Side-chain changes in a minibinder against an avian phosphatase

The binder covered a surface made of target strands, the helices beside them and several connecting loops, with hydrophobic side chains lying among charged ones. That surface belonged to phosphatidylglycerophosphatase and protein-tyrosine phosphatase 1 from Neognathae.

Target sequence: LWCLCPQLVAEENVRGVLTLTEDYETRFLCFSPQEWESMGVEQLRLSTVDLTGVPTLENLHKGVEFILRHRACGNSVYVHCKAGRSRSATMVAAYLIQLHHWSPQEAIEAIAKIRPHILIRHKQVQVLEKFHRNMITGTTA

Starting minibinder, 63 residues: PSVRLINVSYSDYMRALREARERGLVFLPEHFMISAKGEPMPVNVYRDPKTGDIYAIIGRKHQ

Predicted starting complex, target first:
Amino acid sequence: LWCLCPQLVAEENVRGVLTLTEDYETRFLCFSPQEWESMGVEQLRLSTVDLTGVPTLENLHKGVEFILRHRACGNSVYVHCKAGRSRSATMVAAYLIQLHHWSPQEAIEAIAKIRPHILIRHKQVQVLEKFHRNMITGTTA
Amino acid sequence: PSVRLINVSYSDYMRALREARERGLVFLPEHFMISAKGEPMPVNVYRDPKTGDIYAIIGRKHQ
């Protein structure tokens, strides 16, 4: 979609791209799945509907698993969504919750330090609280 | 549209950001990179509204 890929793969060891929006613009698809694969990059798309920017709990689990799997392999993961939806920030927060065993508040504060203008709204906080609760209870269905 | 990755020193980073604003590039705030070793970091991504070209500026390589 947006093609940072050759330089990111070479310079930052990006091997995963997590795309959190469904977008009909072919600009998202500057590389086909086959082209990503030929560069050694796995793409995961977790966009179900162009809603007001709240990832589902299931997609948070899937995205965090994707990130952690690549991390275990020494790979970087690029995470993005459409501007103004905060889906990527919400996903990064879920990752931090699971990685560090942080509360949603701690994760949100960490994101605010690196992107001060990012807005995480009540609905995003609610899904992060559910994610955290599931992690504490060990629910993994 | 083409994409350019700019990996720069901190001083050059601030200059690049200023230049992007002066050129009227549109900032796209929802881009992050999670390195295998470090904390998540933002990627400053801009789109040229005239050409559709994408520029990415990564400015936290030093510490």

Every structure and every change in binding described here was computed, not measured. Each mutant was made from the parent, meaning the best design so far, and compared with it.

Mutant 1. Relative to the parent, F27N, E30D, I34W and G38Q together were predicted to disfavor complex formation. On the binder's second strand, N27 lost target R115, D30 gave up hydrogen bonds to target C81, S86 and S88, and W34 paired with target V79 instead of V77. Position 38 stayed peripheral. The pose shifted, perhaps to accommodate tryptophan, but no single mutation could be blamed. The parent was kept.

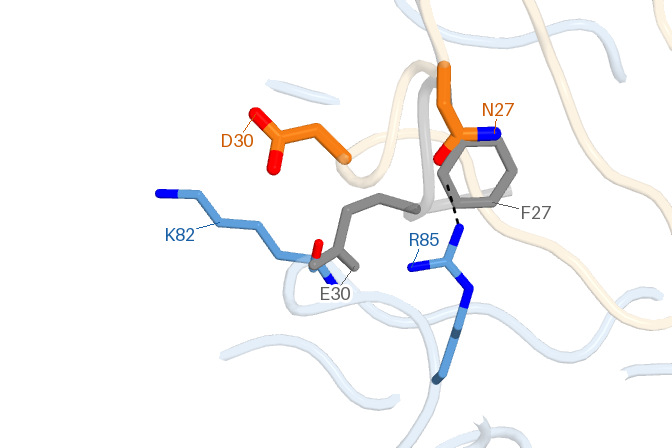
E30D and F27N near target K82 and R85, with the old binder laid onto the new pose, old side chains gray, new ones orange and target residues blue. These views use one predicted model apiece and draw its polar contacts as dashes; the discussion ignores those that don't recur across predictions.

Mutant 2. With L5P, in the first strand, the computed verdict for binding was essentially no change. Leucine had rested against target Q7 and L8, with a backbone hydrogen bond to Q7. Proline made no lasting contact, so those interactions seemed dispensable. The parent stayed.

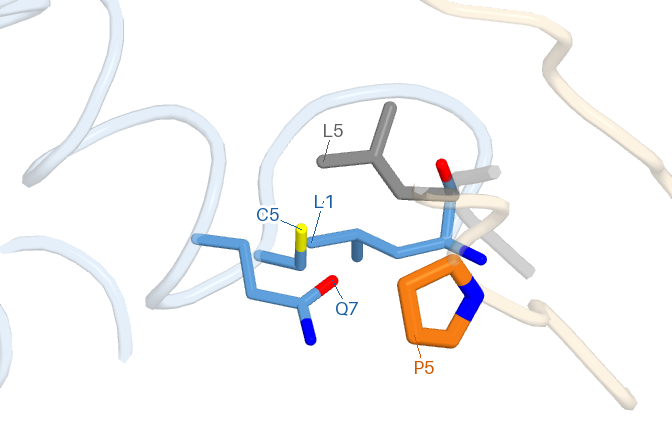
L5P near target L1, C5 and Q7, with the old binder laid onto the new pose.

Mutant 3. Against the parent, L5G was predicted to leave binding about the same. Glycine only grazed target W2, again suggesting that the leucine contributed little. It was not carried forward.

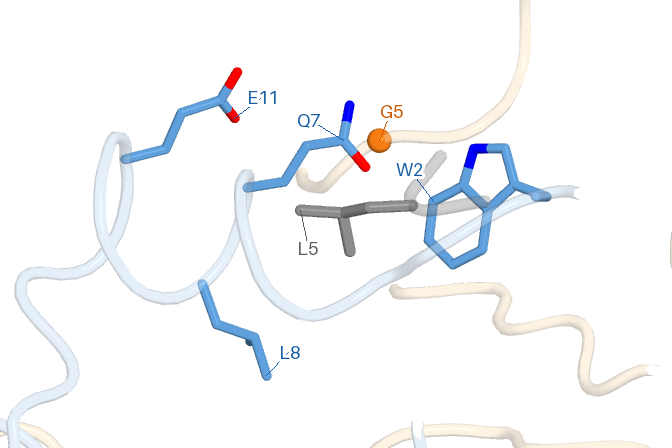
L5G with target W2, Q7, L8 and E11.

Mutant 4. For I34N, the predicted affinity declined. Asparagine kept the backbone pairing with target V77 and still met I67 and Y95, but lost V79. A polar amide probably suited these hydrophobic surroundings poorly, and isoleucine was retained.

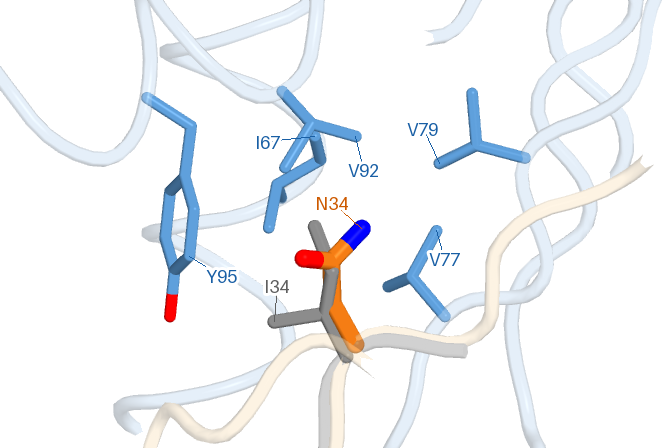
I34N with target I67, V77, V79 and Y95.

Mutant 5. In the model, H31D, in the second strand, seemed to favor complex formation. Histidine had lain against target W2, Y78 and H80, hydrogen bonding to Y78. Aspartate let go of W2, kept the Y78 bond and added bonds to H80 and the C81 backbone, while its own backbone bonded to target R115. The compact carboxylate may have fitted these donors better, although binder E30 lost its pairing with target C81. This mutant became the parent.

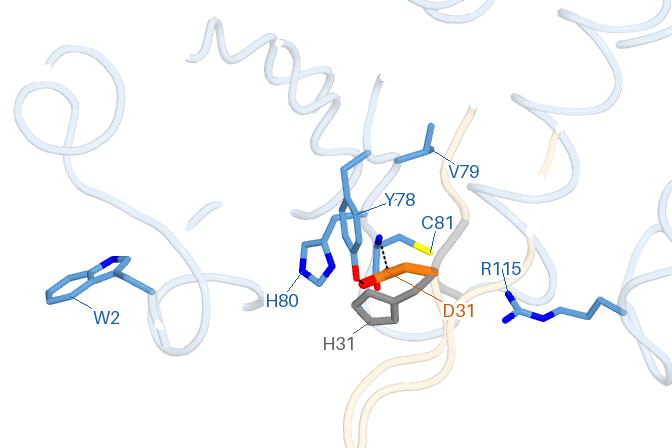
H31D with target W2, Y78, H80, C81 and R115.

Mutant 6. When E30K, D31P, A36L and G38A were introduced, the computed verdict was severe impairment. In the parent, binder E30 formed a salt bridge with target R85, D31 held its hydrogen bonds, and the backbones of A36 and G38 bonded to target S76 and Y95. The mutant could not be placed reliably and was dropped. Charge reversal and a proline within a strand were plausible but unproven causes.

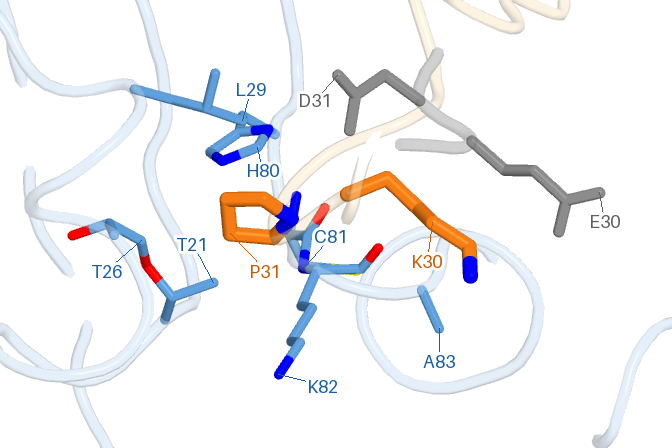
D31P and E30K laid onto the earlier design's pose, near target H80, C81, K82 and A83.

Mutant 7. Against the parent, I34L was predicted to give a poorer binder. Leucine kept isoleucine's contacts with target I67, V77, V92 and Y95 and added V79. However, binder residues 36 to 38 lost their backbone bonds to target S76, R71 and Y95, with A36 bonding to R71 instead. Moving the side chain's branch point may have disturbed the neighboring loop. Isoleucine stayed.

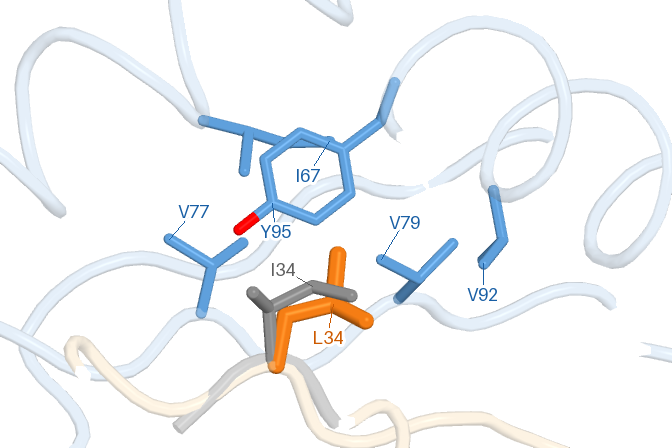
I34L with target I67, V79, V92 and Y95.

Mutant 8. For the combination of Y10F, F32Q, N44D and A56R, the predicted affinity fell steeply. Binder F32 had sat among target S88, A89, V92, I111 and R115, while Y10 met target I114, N44 bonded to R115 and A56 brushed L4. No trustworthy arrangement emerged for the mutant, so contacts could not apportion the loss. The set was discarded.

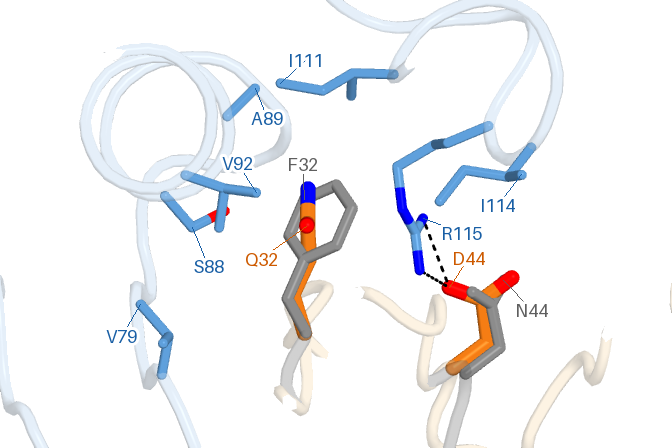
F32Q and N44D with target S88, A89, V92, I111 and R115.

Mutant 9. Relative to the parent, I34V seemed to leave modelled complex formation unaffected. Valine lost target V92 but kept I67, Y95 and the pairing with V77. Unlike asparagine and leucine, it shares isoleucine's beta branching, which suits strands and may have mattered more than size. The parent was unchanged.

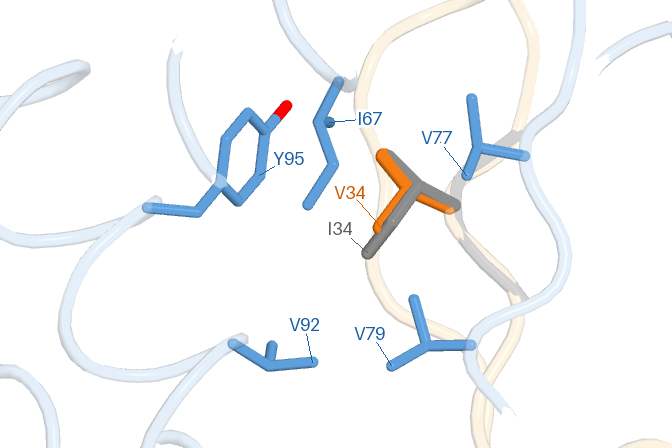
I34V with target I67, V77, V92 and Y95.

Mutant 10. With P29S, in the second strand, the computed verdict was improvement. Proline had leaned on target H80, whereas serine scarcely reached it, so the contacts did not explain the gain. Removing proline's backbone constraint might have eased the strand. The mutation was carried forward.

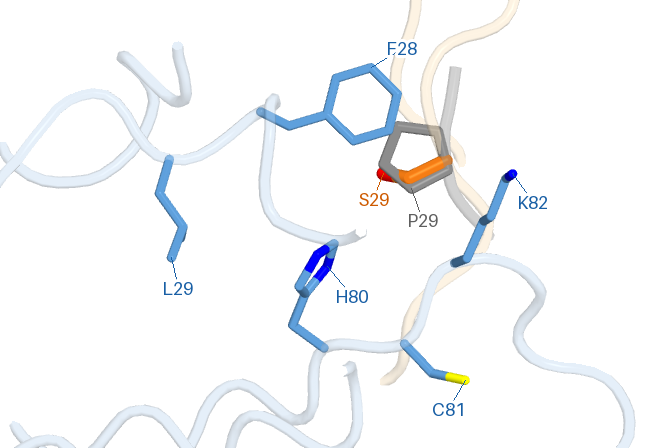
P29S with target H80, C81 and K82.

Mutant 11. Against the new parent, F32V was predicted to give a comparable binder. Valine kept the backbone pairing with target V79 and the contact with V92, but no longer reached S88, A89, I111 or R115. A smaller hydrophobic side chain apparently sufficed, though the parent kept phenylalanine.

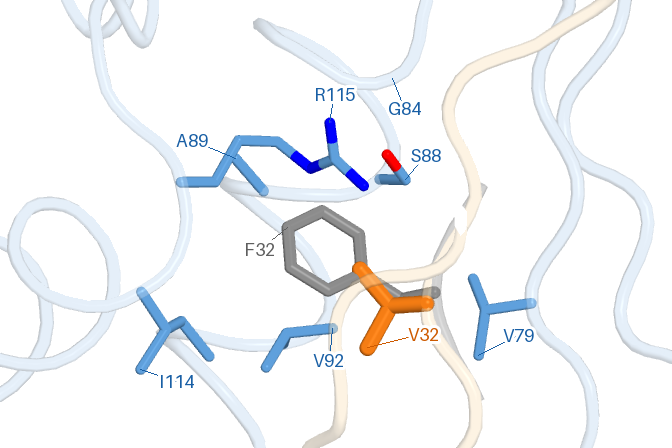
F32V with target V79, S88, A89, V92 and R115.

Mutant 12. For E30A, D31V, I34L and A36N together, the predicted affinity dropped sharply. A30 lost the salt bridge to target R85, and V31 lost the hydrogen bonds to target Y78, H80 and C81. L34 added target V79, while N36, in the loop, bonded to target R71 instead of S76. Leucine had already been unfavorable alone, and the missing polar contacts may have compounded that. None was kept.

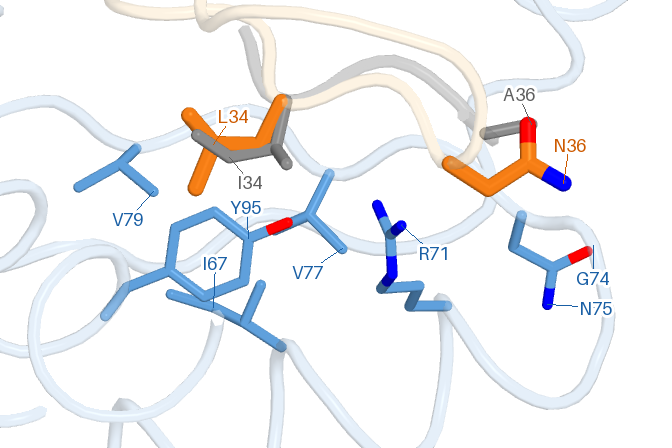
I34L and A36N with target I67, R71, G74, V79 and Y95.

Mutant 13. In the model, E30R seemed to leave complex formation much as it was. Glutamate had paired with the backbone of target G84 and formed the salt bridge with R85. Arginine bonded to the backbone of target A83 and brought positive charge close to R85 and R115. Tolerance of this reversal suggested that the salt bridge was not essential. The parent stood.

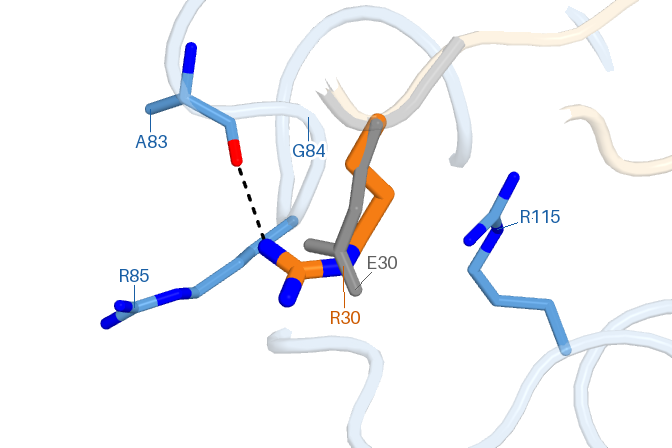
E30R with target A83, G84, R85 and R115.

Mutant 14. When Y13F, E30Y, P42Y and V45A were introduced, the computed verdict was improvement. In the binder's helix, F13 traded a hydrogen bond to target R115 for packing against I114 and R115. Y30 gave up the salt bridge and lay against target G84, R85, R115 and H117. In the third strand, Y42 reached target I111, I114 and R115, where proline had met only I114, and A45 largely withdrew from target L4. Aromatic rings can stack against arginine, which may explain the gain, but the mutations were not separated here. All four entered the parent.

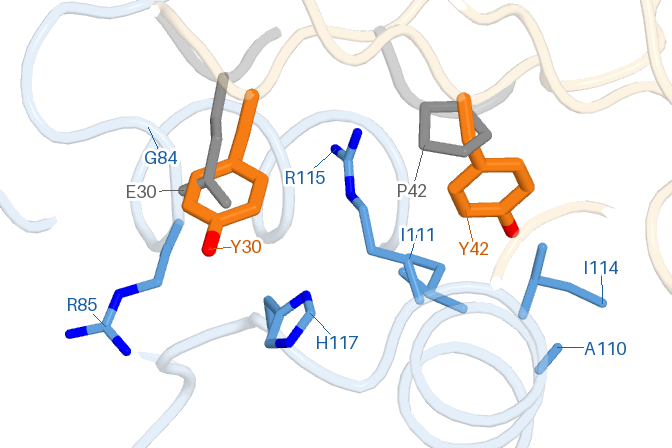
E30Y and P42Y with target R85, I111, I114, R115 and H117.

Mutant 15. Against that parent, A56S, in the fourth strand, was predicted to give a poorer binder. Alanine had nestled against target L4, whereas serine only skimmed C3. Binder V3 also lost target L4 and Q7. The hydroxyl probably suited this nonpolar contact less well, and alanine stayed.

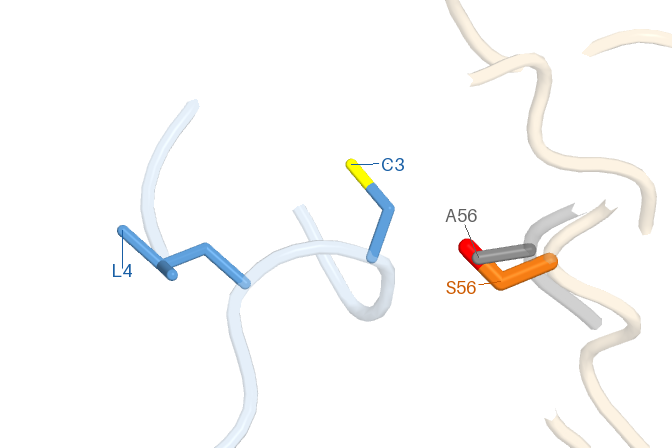
A56S with target C3 and L4.

Mutant 16. For Y42I, the predicted affinity declined. Isoleucine kept target I114 and R115 but lost I111, while binder F13 lost target I114 and binder Y30 lost target H117. The tyrosine ring apparently supplied reach and supported its neighbors, and it was retained.

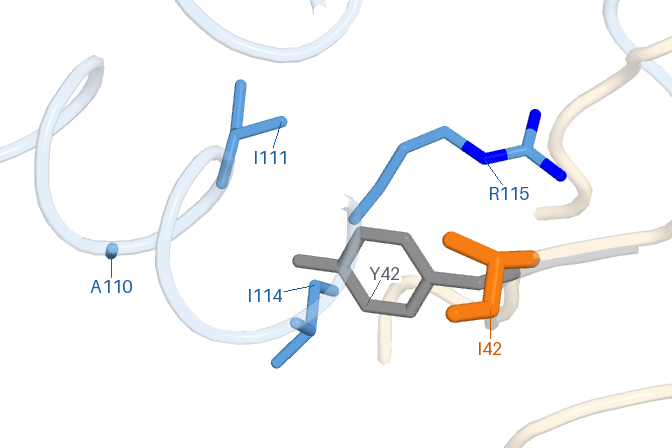
Y42I with target A110, I111, I114 and R115.

The best design overall was mutant 14, which carried Y13F, P29S, E30Y, H31D, P42Y and V45A. It was predicted to bind far better than the start, with a confidently modelled interface.

Final sequence: PSVRLINVSYSDFMRALREARERGLVFLSYDFMISAKGEPMYVNAYRDPKTGDIYAIIGRKHQ

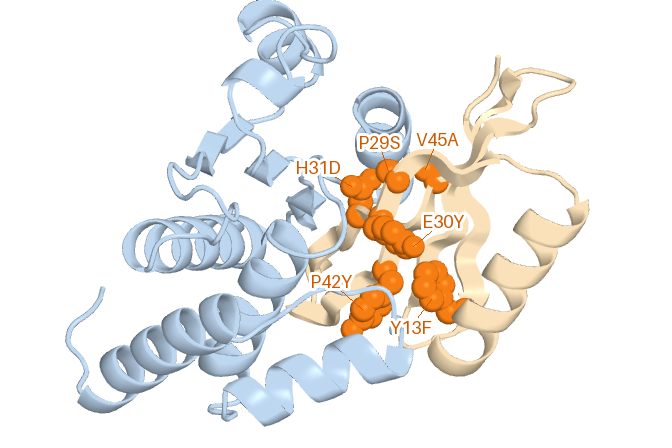
The whole final complex, with the target pale blue, the binder pale orange and side chains that differ from the start as orange spheres.

The predictions favored a binder whose second strand paired with target V79 and V77 through positions 32 and 34. Position 34 preferred a beta-branched hydrophobic residue, isoleucine or valine, while 32 accepted phenylalanine or valine. Aspartate was favored over histidine at 31, facing target Y78 and H80, and serine over proline at 29. Aromatic residues at 13, 30 and 42 surrounded target R115 in the best design, although only Y42 was supported by a single mutation. Alanine at 56 suited the contact with target L4.

Binder position 5 and the charge at 30 appeared to matter little. The predictions argued against asparagine or leucine at 34, serine at 56, isoleucine in place of Y42, and combinations that stripped the polar contacts from 30 and 31 together.